The target was a phage tail assembly protein from Pseudomonadota, possibly a single domain of it.

Target sequence: MADPLSFTLKFPFKSASGDMISKLSIKRLKRKDISAARAATKNEDEMEEMLVAKLLGVTIEDLGEFDIADSKLATEVLREMADGGDLAAVLGRGAVAGVEDAAV

Starting minibinder sequence: GPRLTFRLRRGGRLVREVTFEPPDFPPERARRRPRRAMLRRLRRLAEEAGAETFVLPLYDFFRLFLFLRQYAGIDLDDIDGAEVRVPVERLRR

Backbone model:
Amino acid sequence: MADPLSFTLKFPFKSASGDMISKLSIKRLKRKDISAARAATKNEDEMEEMLVAKLLGVTIEDLGEFDIADSKLATEVLREMADGGDLAAVLGRGAVAGVEDAAV
Amino acid sequence: GPRLTFRLRRGGRLVREVTFEPPDFPPERARRRPRRAMLRRLRRLAEEAGAETFVLPLYDFFRLFLFLRQYAGIDLDDIDGAEVRVPVERLRR
Repeated sequence: MADPLSFTLKFPFKSASGDMISKLSIKRLKRKDISAARAATKNEDEMEEMLVAKLLGVTIEDLGEFDIADSKLATEVLREMADGGDLAAVLGRGAVAGVEDAAV
Repeated sequence: GPRLTFRLRRGGRLVREVTFEPPDFPPERARRRPRRAMLRRLRRLAEEAGAETFVLPLYDFFRLFLFLRQYAGIDLDDIDGAEVRVPVERLRR
């Protein structure tokens, strides 16, 4: 059974609320999310922050504490999601489609 | 430090603006208690002004949304504009 897609931080950290942020569920975005962000600001960085914050379920404050490597990956997830691409590949997670190891 | 401005409205008319900044809007970890105090003060000011809703920009909502979501019961799927409008009655006592 395939697990829901998740974002695993390379560099976990403690959130502003005191919870450990290490693995986050990914929420796919809809057209209305993009439209709301574009209506809210003309600043491309703020727009991207709002969309990444929504797709990962984190505050912008906590997103600002991501290691730069995790931040880069989060942006790549957003962009791949917008392209309709393979999120599992971006996250380093391949689809398990075939036979497991040949314990046969 | 971060600033957070709420626009208090009655009907469609602005009746008050309320701005919080440190120490009232603390940037520190474990921010739940100070943010509860901020929201209680916001509720009191809204009641004094006769406000029915408070409004904040979408960007500022995402700065607070885990806290406001849990505290005020706001559903992310109900937000589809550049501003977030919240009924004052959703602020807890």

Every structure and every effect on binding described here came from computation, not from an experiment.

The first trial changed F to Y at position 62, in the binder's second helix, and was expected to help greatly. Both rings lay against target M50, K54 and I60, and both residues made a backbone hydrogen bond to I60. Y62 also reached target A53, while binder R29 lost contact with target A16. The added hydroxyl had no evident hydrogen-bond partner, so the contacts did not fully explain the size of the gain. This variant became the baseline.

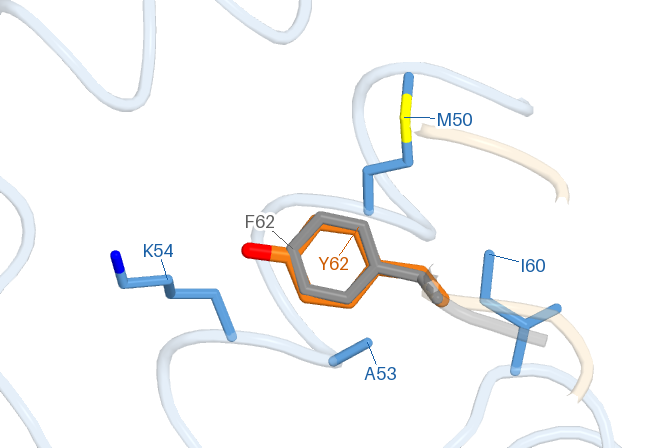
F to Y at binder position 62, with the old side chain gray, the new one orange, and target M50, A53, K54 and I60 blue. The close-ups each come from a single predicted structure, whose polar contacts are dashed; some don't hold up in repeat predictions, and the text doesn't count them.

Next came G to A at position 11 with Q to R at position 70, a pair expected to hurt. Loop position 11 had no steady target contact in either form, and R70, in the second helix, only grazed target D19. The contacts offered no clear cause, and the baseline stood.

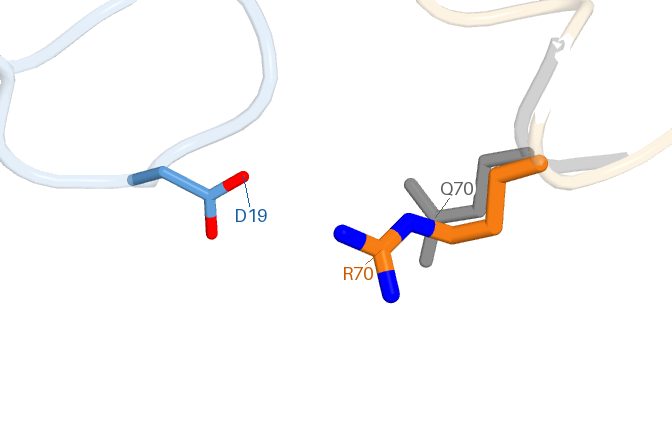
Q to R at binder position 70, with target D19.

Changing R to A at position 32 and L to V at position 66 was also expected to hurt, and neither was kept. Binder loop position 32 had no lasting contact before or after. In the second helix, L66 had covered target loop residues G57, V58 and T59, whereas the shorter valine reached only T59. Binder F65 took up contact with that loop, but hydrogen bonds from binder R63 to target E61 and from binder D77 to target K32 disappeared. Valine may have seated the helix less well.

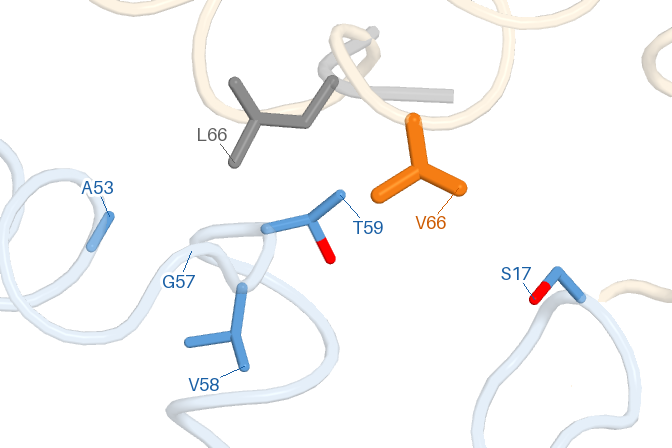
L to V at binder position 66, with target S17, A53, G57, V58 and T59.

The fourth trial, R to P at position 31 with Y to F at position 62, was expected to hurt badly. The binder could no longer be placed reliably on the target, and the variant was dropped. Binder loop residue R31 had made no steady contact. Since F62 undid the first trial's gain, it could have accounted for the decline without any effect from proline.

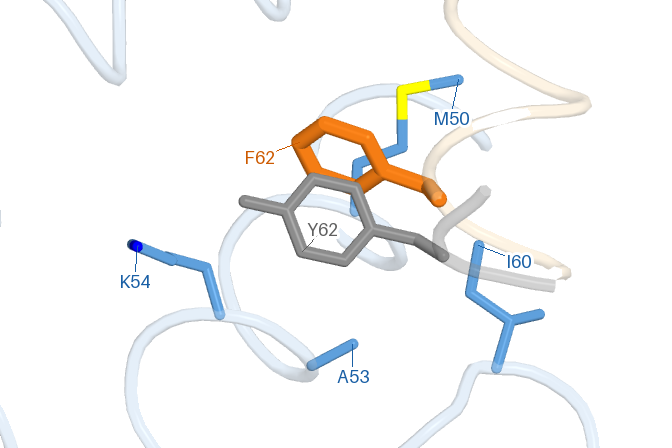
Y to F at binder position 62, with target M50, A53, K54 and I60.

Together, L to G at position 66 and G to E at position 81 were expected to hurt severely, leaving the baseline unchanged. No dependable pose emerged. Glycine removed the side chain that had covered target G57 to T59 and may have loosened the helix. The bulk and charge added at binder loop position 81, which had brushed target A36, could also have contributed.

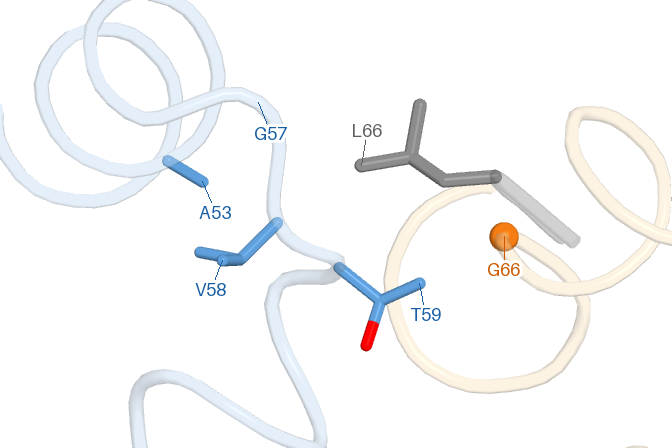
L to G at binder position 66, with target A53, G57, V58 and T59.

The sixth trial paired R to Y at position 63 with L to H at position 66 and was expected to hurt greatly. Binder R63 had shared a backbone hydrogen bond with target E61, but the variant's placement was too uncertain to show what survived. Histidine, being more polar, was plausibly a poor stand-in for leucine against target V58 and its neighbours. Both substitutions were discarded.

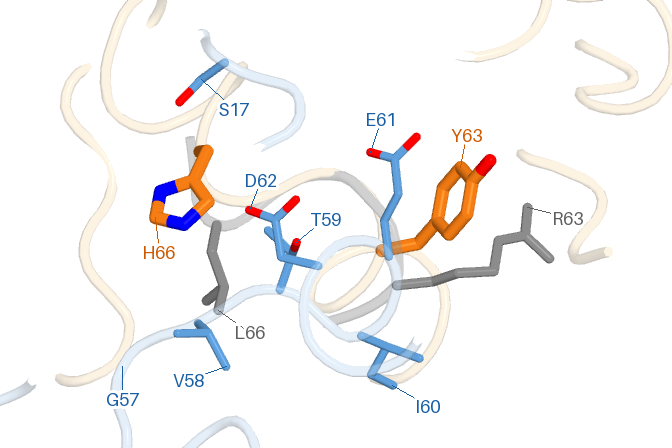
L to H at binder position 66 and R to Y at position 63, with target S17 and G57 through D62.

With L to K at position 58 and F to M at position 67, both in the second helix, the expected harm was again large, and the baseline stayed. Binder L58 had rested on a nonpolar patch formed by target helix residues A36, A40 and M50, while binder F67 had no steady contact. The new pose was unreliable, but the cost of burying a charged lysine on that patch seemed the likelier cause.

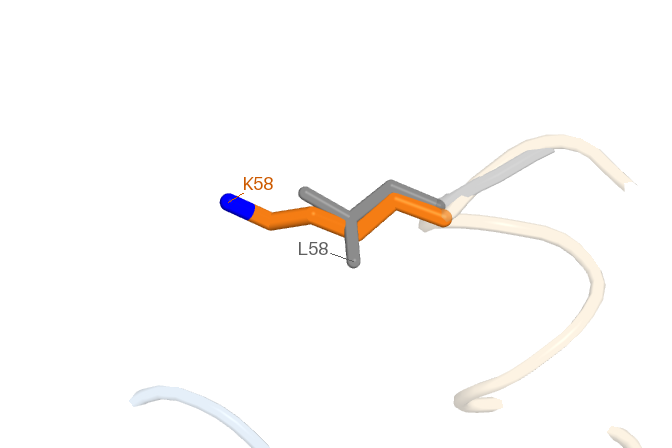
L to K at binder position 58, with the baseline binder overlaid on the variant's pose.

The eighth trial combined Y to F at position 62 with G to E at position 81 and was expected to hurt sharply. It gave no trustworthy complex and was set aside. Losing the tyrosine beside target M50 and K54 was probably enough, so the effect of glutamate near target A36 remained unresolved.

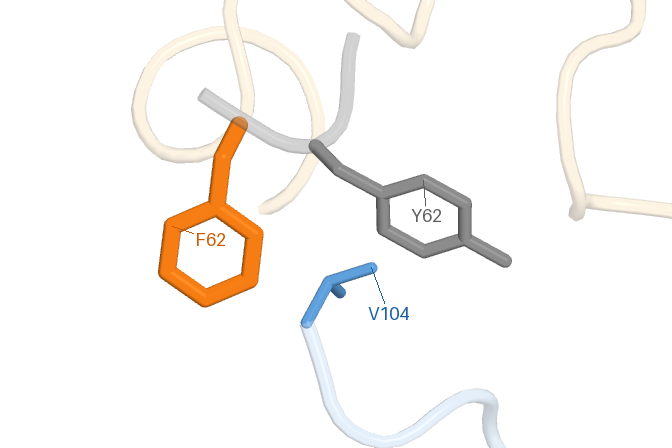
Y to F at binder position 62, with target V104 and the baseline binder overlaid on the variant's pose.

Changing P to A at position 23 and Q to R at position 70 was expected to help, and both entered the baseline. Neither position held a steady target contact, but a nearby binder loop gained several. Binder P27 settled against target A16, binder E28 made a backbone hydrogen bond to the same residue, and binder R29 bonded to the backbone of target S15. Removing proline may have freed the loop to approach. R70 had also appeared in the unfavorable second trial, which pointed toward A23, although neither was tested alone.

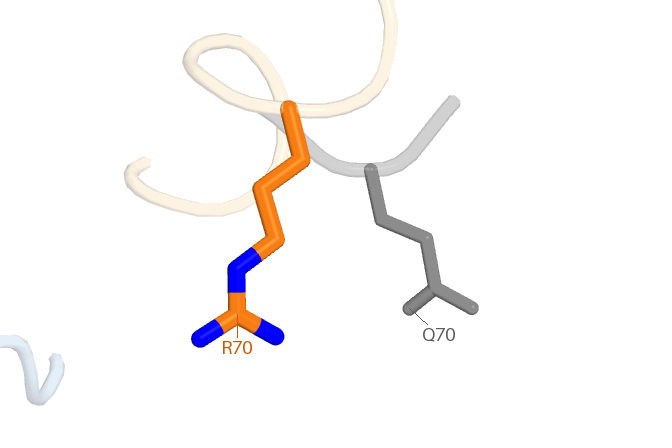
Q to R at binder position 70.

In the tenth trial, R to P at position 35 and Y to F at position 62 were expected to hurt heavily, and neither was retained. Proline, which tends to disrupt helices, removed the salt bridge from the binder's first helix to target E61. Binder residues 27 to 29 lost their recently gained contacts, though binder R32 formed a salt bridge with target D19. F62 kept all of tyrosine's contacts, including target A53, suggesting that this contact alone did not explain tyrosine's advantage.

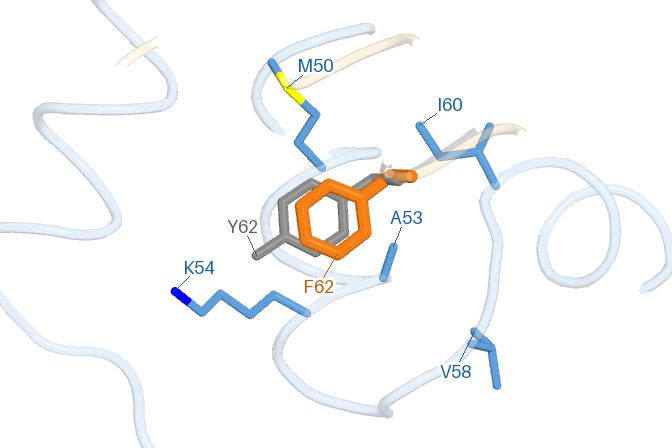
Y to F at binder position 62, with target M50, A53, K54, V58 and I60.

The next pair, E to D at position 28 and R to K at position 29, was expected to help. Both loop residues kept their charge and became smaller. D28 only skimmed target A16 and S17, without the former backbone bond. K29 made a hydrogen bond to the backbone of target A16, where R29 had engaged both S15 and A16. These sparser contacts did not explain the gain. The pair was carried into the baseline.

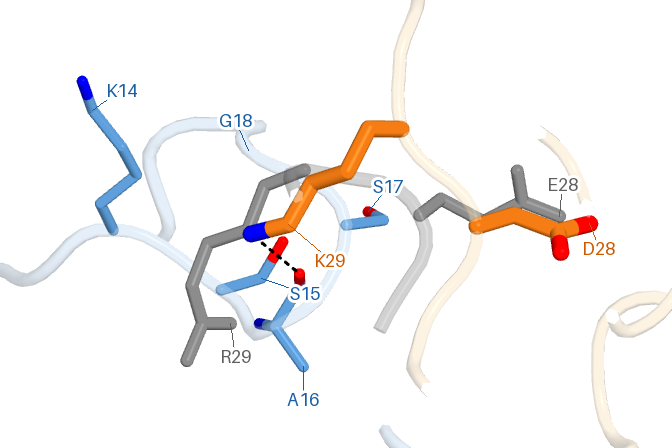
R to K at binder position 29 and E to D at position 28, with target K14, S15, A16, S17 and G18.

The twelfth trial, D to A at position 28 with R to K at position 35, was expected to hurt greatly and was not adopted. Binder K35 preserved the salt bridge to target E61, and binder A28 still grazed target A16, but binder P27 lost its contact there. Such modest changes left the size of the decline unexplained, and either substitution could have been responsible.

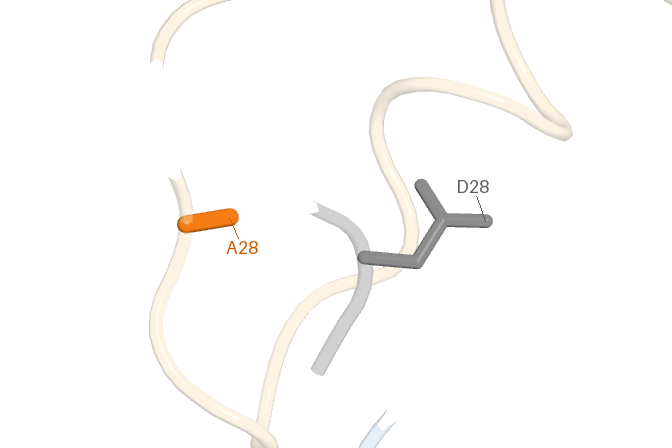
D to A at binder position 28, with the baseline binder overlaid on the variant's pose.

On its own, Y to F at position 59 was expected to hurt severely. In the binder's second helix, Y59 had lain against target E46, M50 and I60 and made a hydrogen bond to target E49. Removing just the hydroxyl left no reliable pose, which suggested that the bond to this carboxylate helped anchor the binder. The baseline kept Y59.

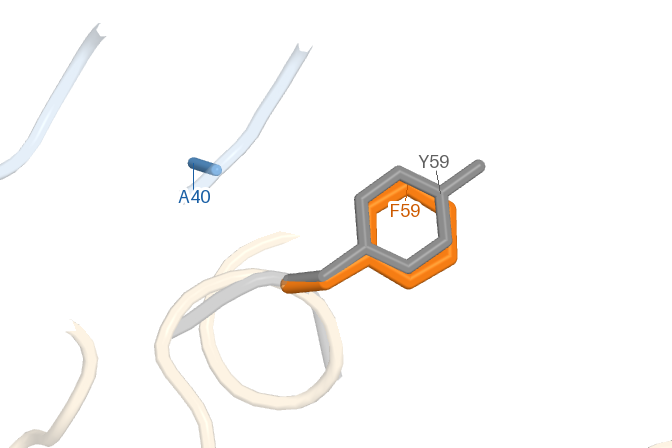
Y to F at binder position 59, with target A40 and the baseline binder overlaid on the variant's pose.

Two loop substitutions, D to L at position 77 and G to Y at position 81, were expected to hurt badly and were dropped. Binder D77 had formed salt bridges with target K27 and K54, plus a backbone hydrogen bond with target K32. Leucine could not pair with those charges, and tyrosine may have crowded target A36. With the new placement uncertain, neither explanation could be confirmed.

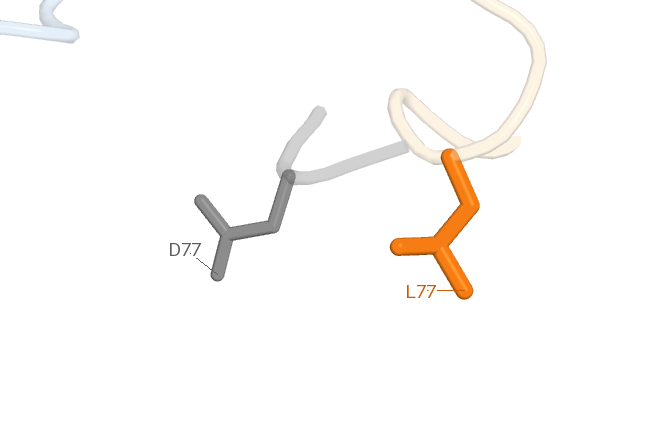
D to L at binder position 77, with the baseline binder overlaid on the variant's pose.

For Y to F at position 62 with R to Y at position 63, the expected harm was large, so the baseline held. These binder neighbours had bonded to the backbone of target I60 and E61, and the variant found no convincing pose. The result fitted the preference for Y62 but said little about position 63 itself.

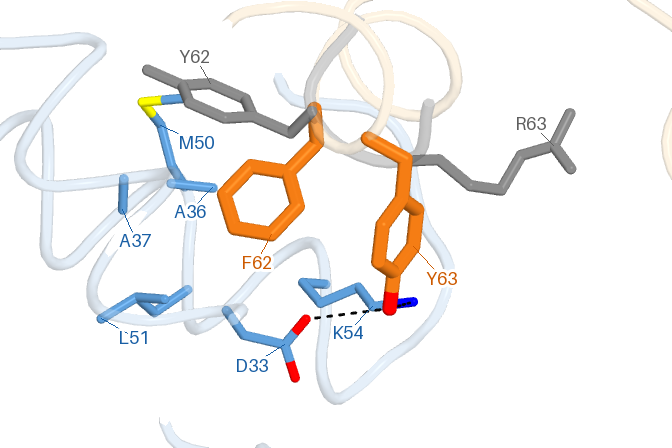
Y to F at binder position 62 and R to Y at position 63, with target D33, A36, A37, M50, L51 and K54 and the baseline binder overlaid on the variant's pose.

The sixteenth trial changed only D to L at position 80 and was expected to hurt greatly. Binder D80 had made just glancing contact with target A36, yet the variant could not be positioned reliably and was rejected. Direct contacts did not account for this. Aspartate may have shaped the binder loop carrying D77 and A82.

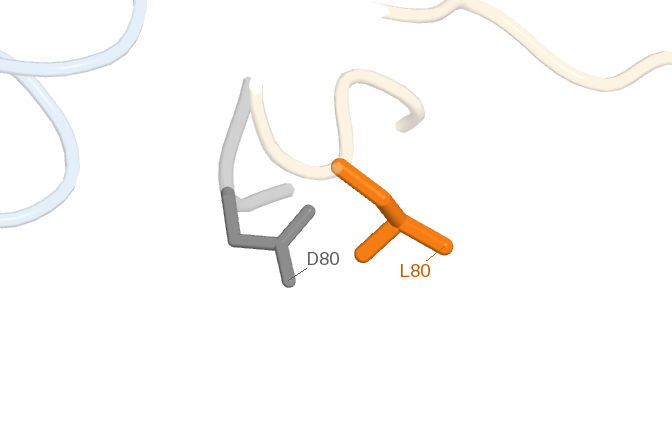
D to L at binder position 80.

The best design came from the eleventh trial and was predicted to bind far better than the start. It carried P to A at position 23, E to D at position 28, R to K at position 29, F to Y at position 62 and Q to R at position 70.

Final sequence: GPRLTFRLRRGGRLVREVTFEPADFPPDKARRRPRRAMLRRLRRLAEEAGAETFVLPLYDFYRLFLFLRRYAGIDLDDIDGAEVRVPVERLRR

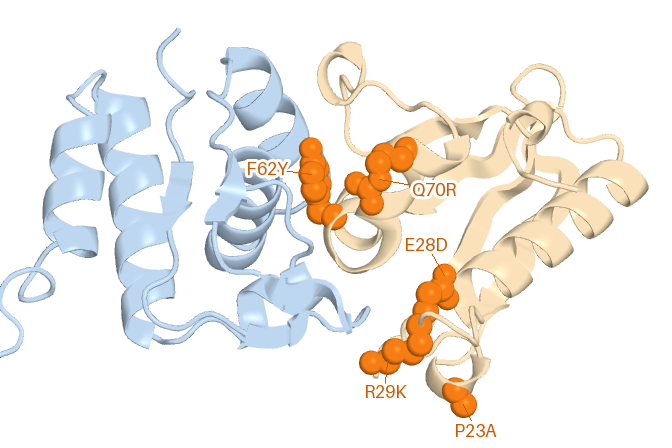
The final complex, with the target pale blue, the binder pale orange and the side chains that differ from the start shown as orange spheres.

Overall, the predictions favored an interface built on the binder's second helix. The clearest preferences were for tyrosine at position 59, bonding to target E49, and at position 62, against target M50, A53, K54 and I60. Paired substitutions suggested keeping leucine at position 58 for the nonpolar patch of target A36, A40 and M50, and at position 66 for target G57 to T59.

Around that core, the favored binder offered R35 to target E61 and D77 to target K27 and K54, and it kept aspartate at position 80. Binder P27 and K29 met target A16, and the unvaried binder A82 rested on target A39 and A40. The clearest things to avoid were phenylalanine at binder position 59 or 62 and leucine at 80. Less certainly, the predictions also argued against a charge at 58, a small or polar residue at 66, loss of the acid at 77, bulk at 81 and replacement of the arginine at 35.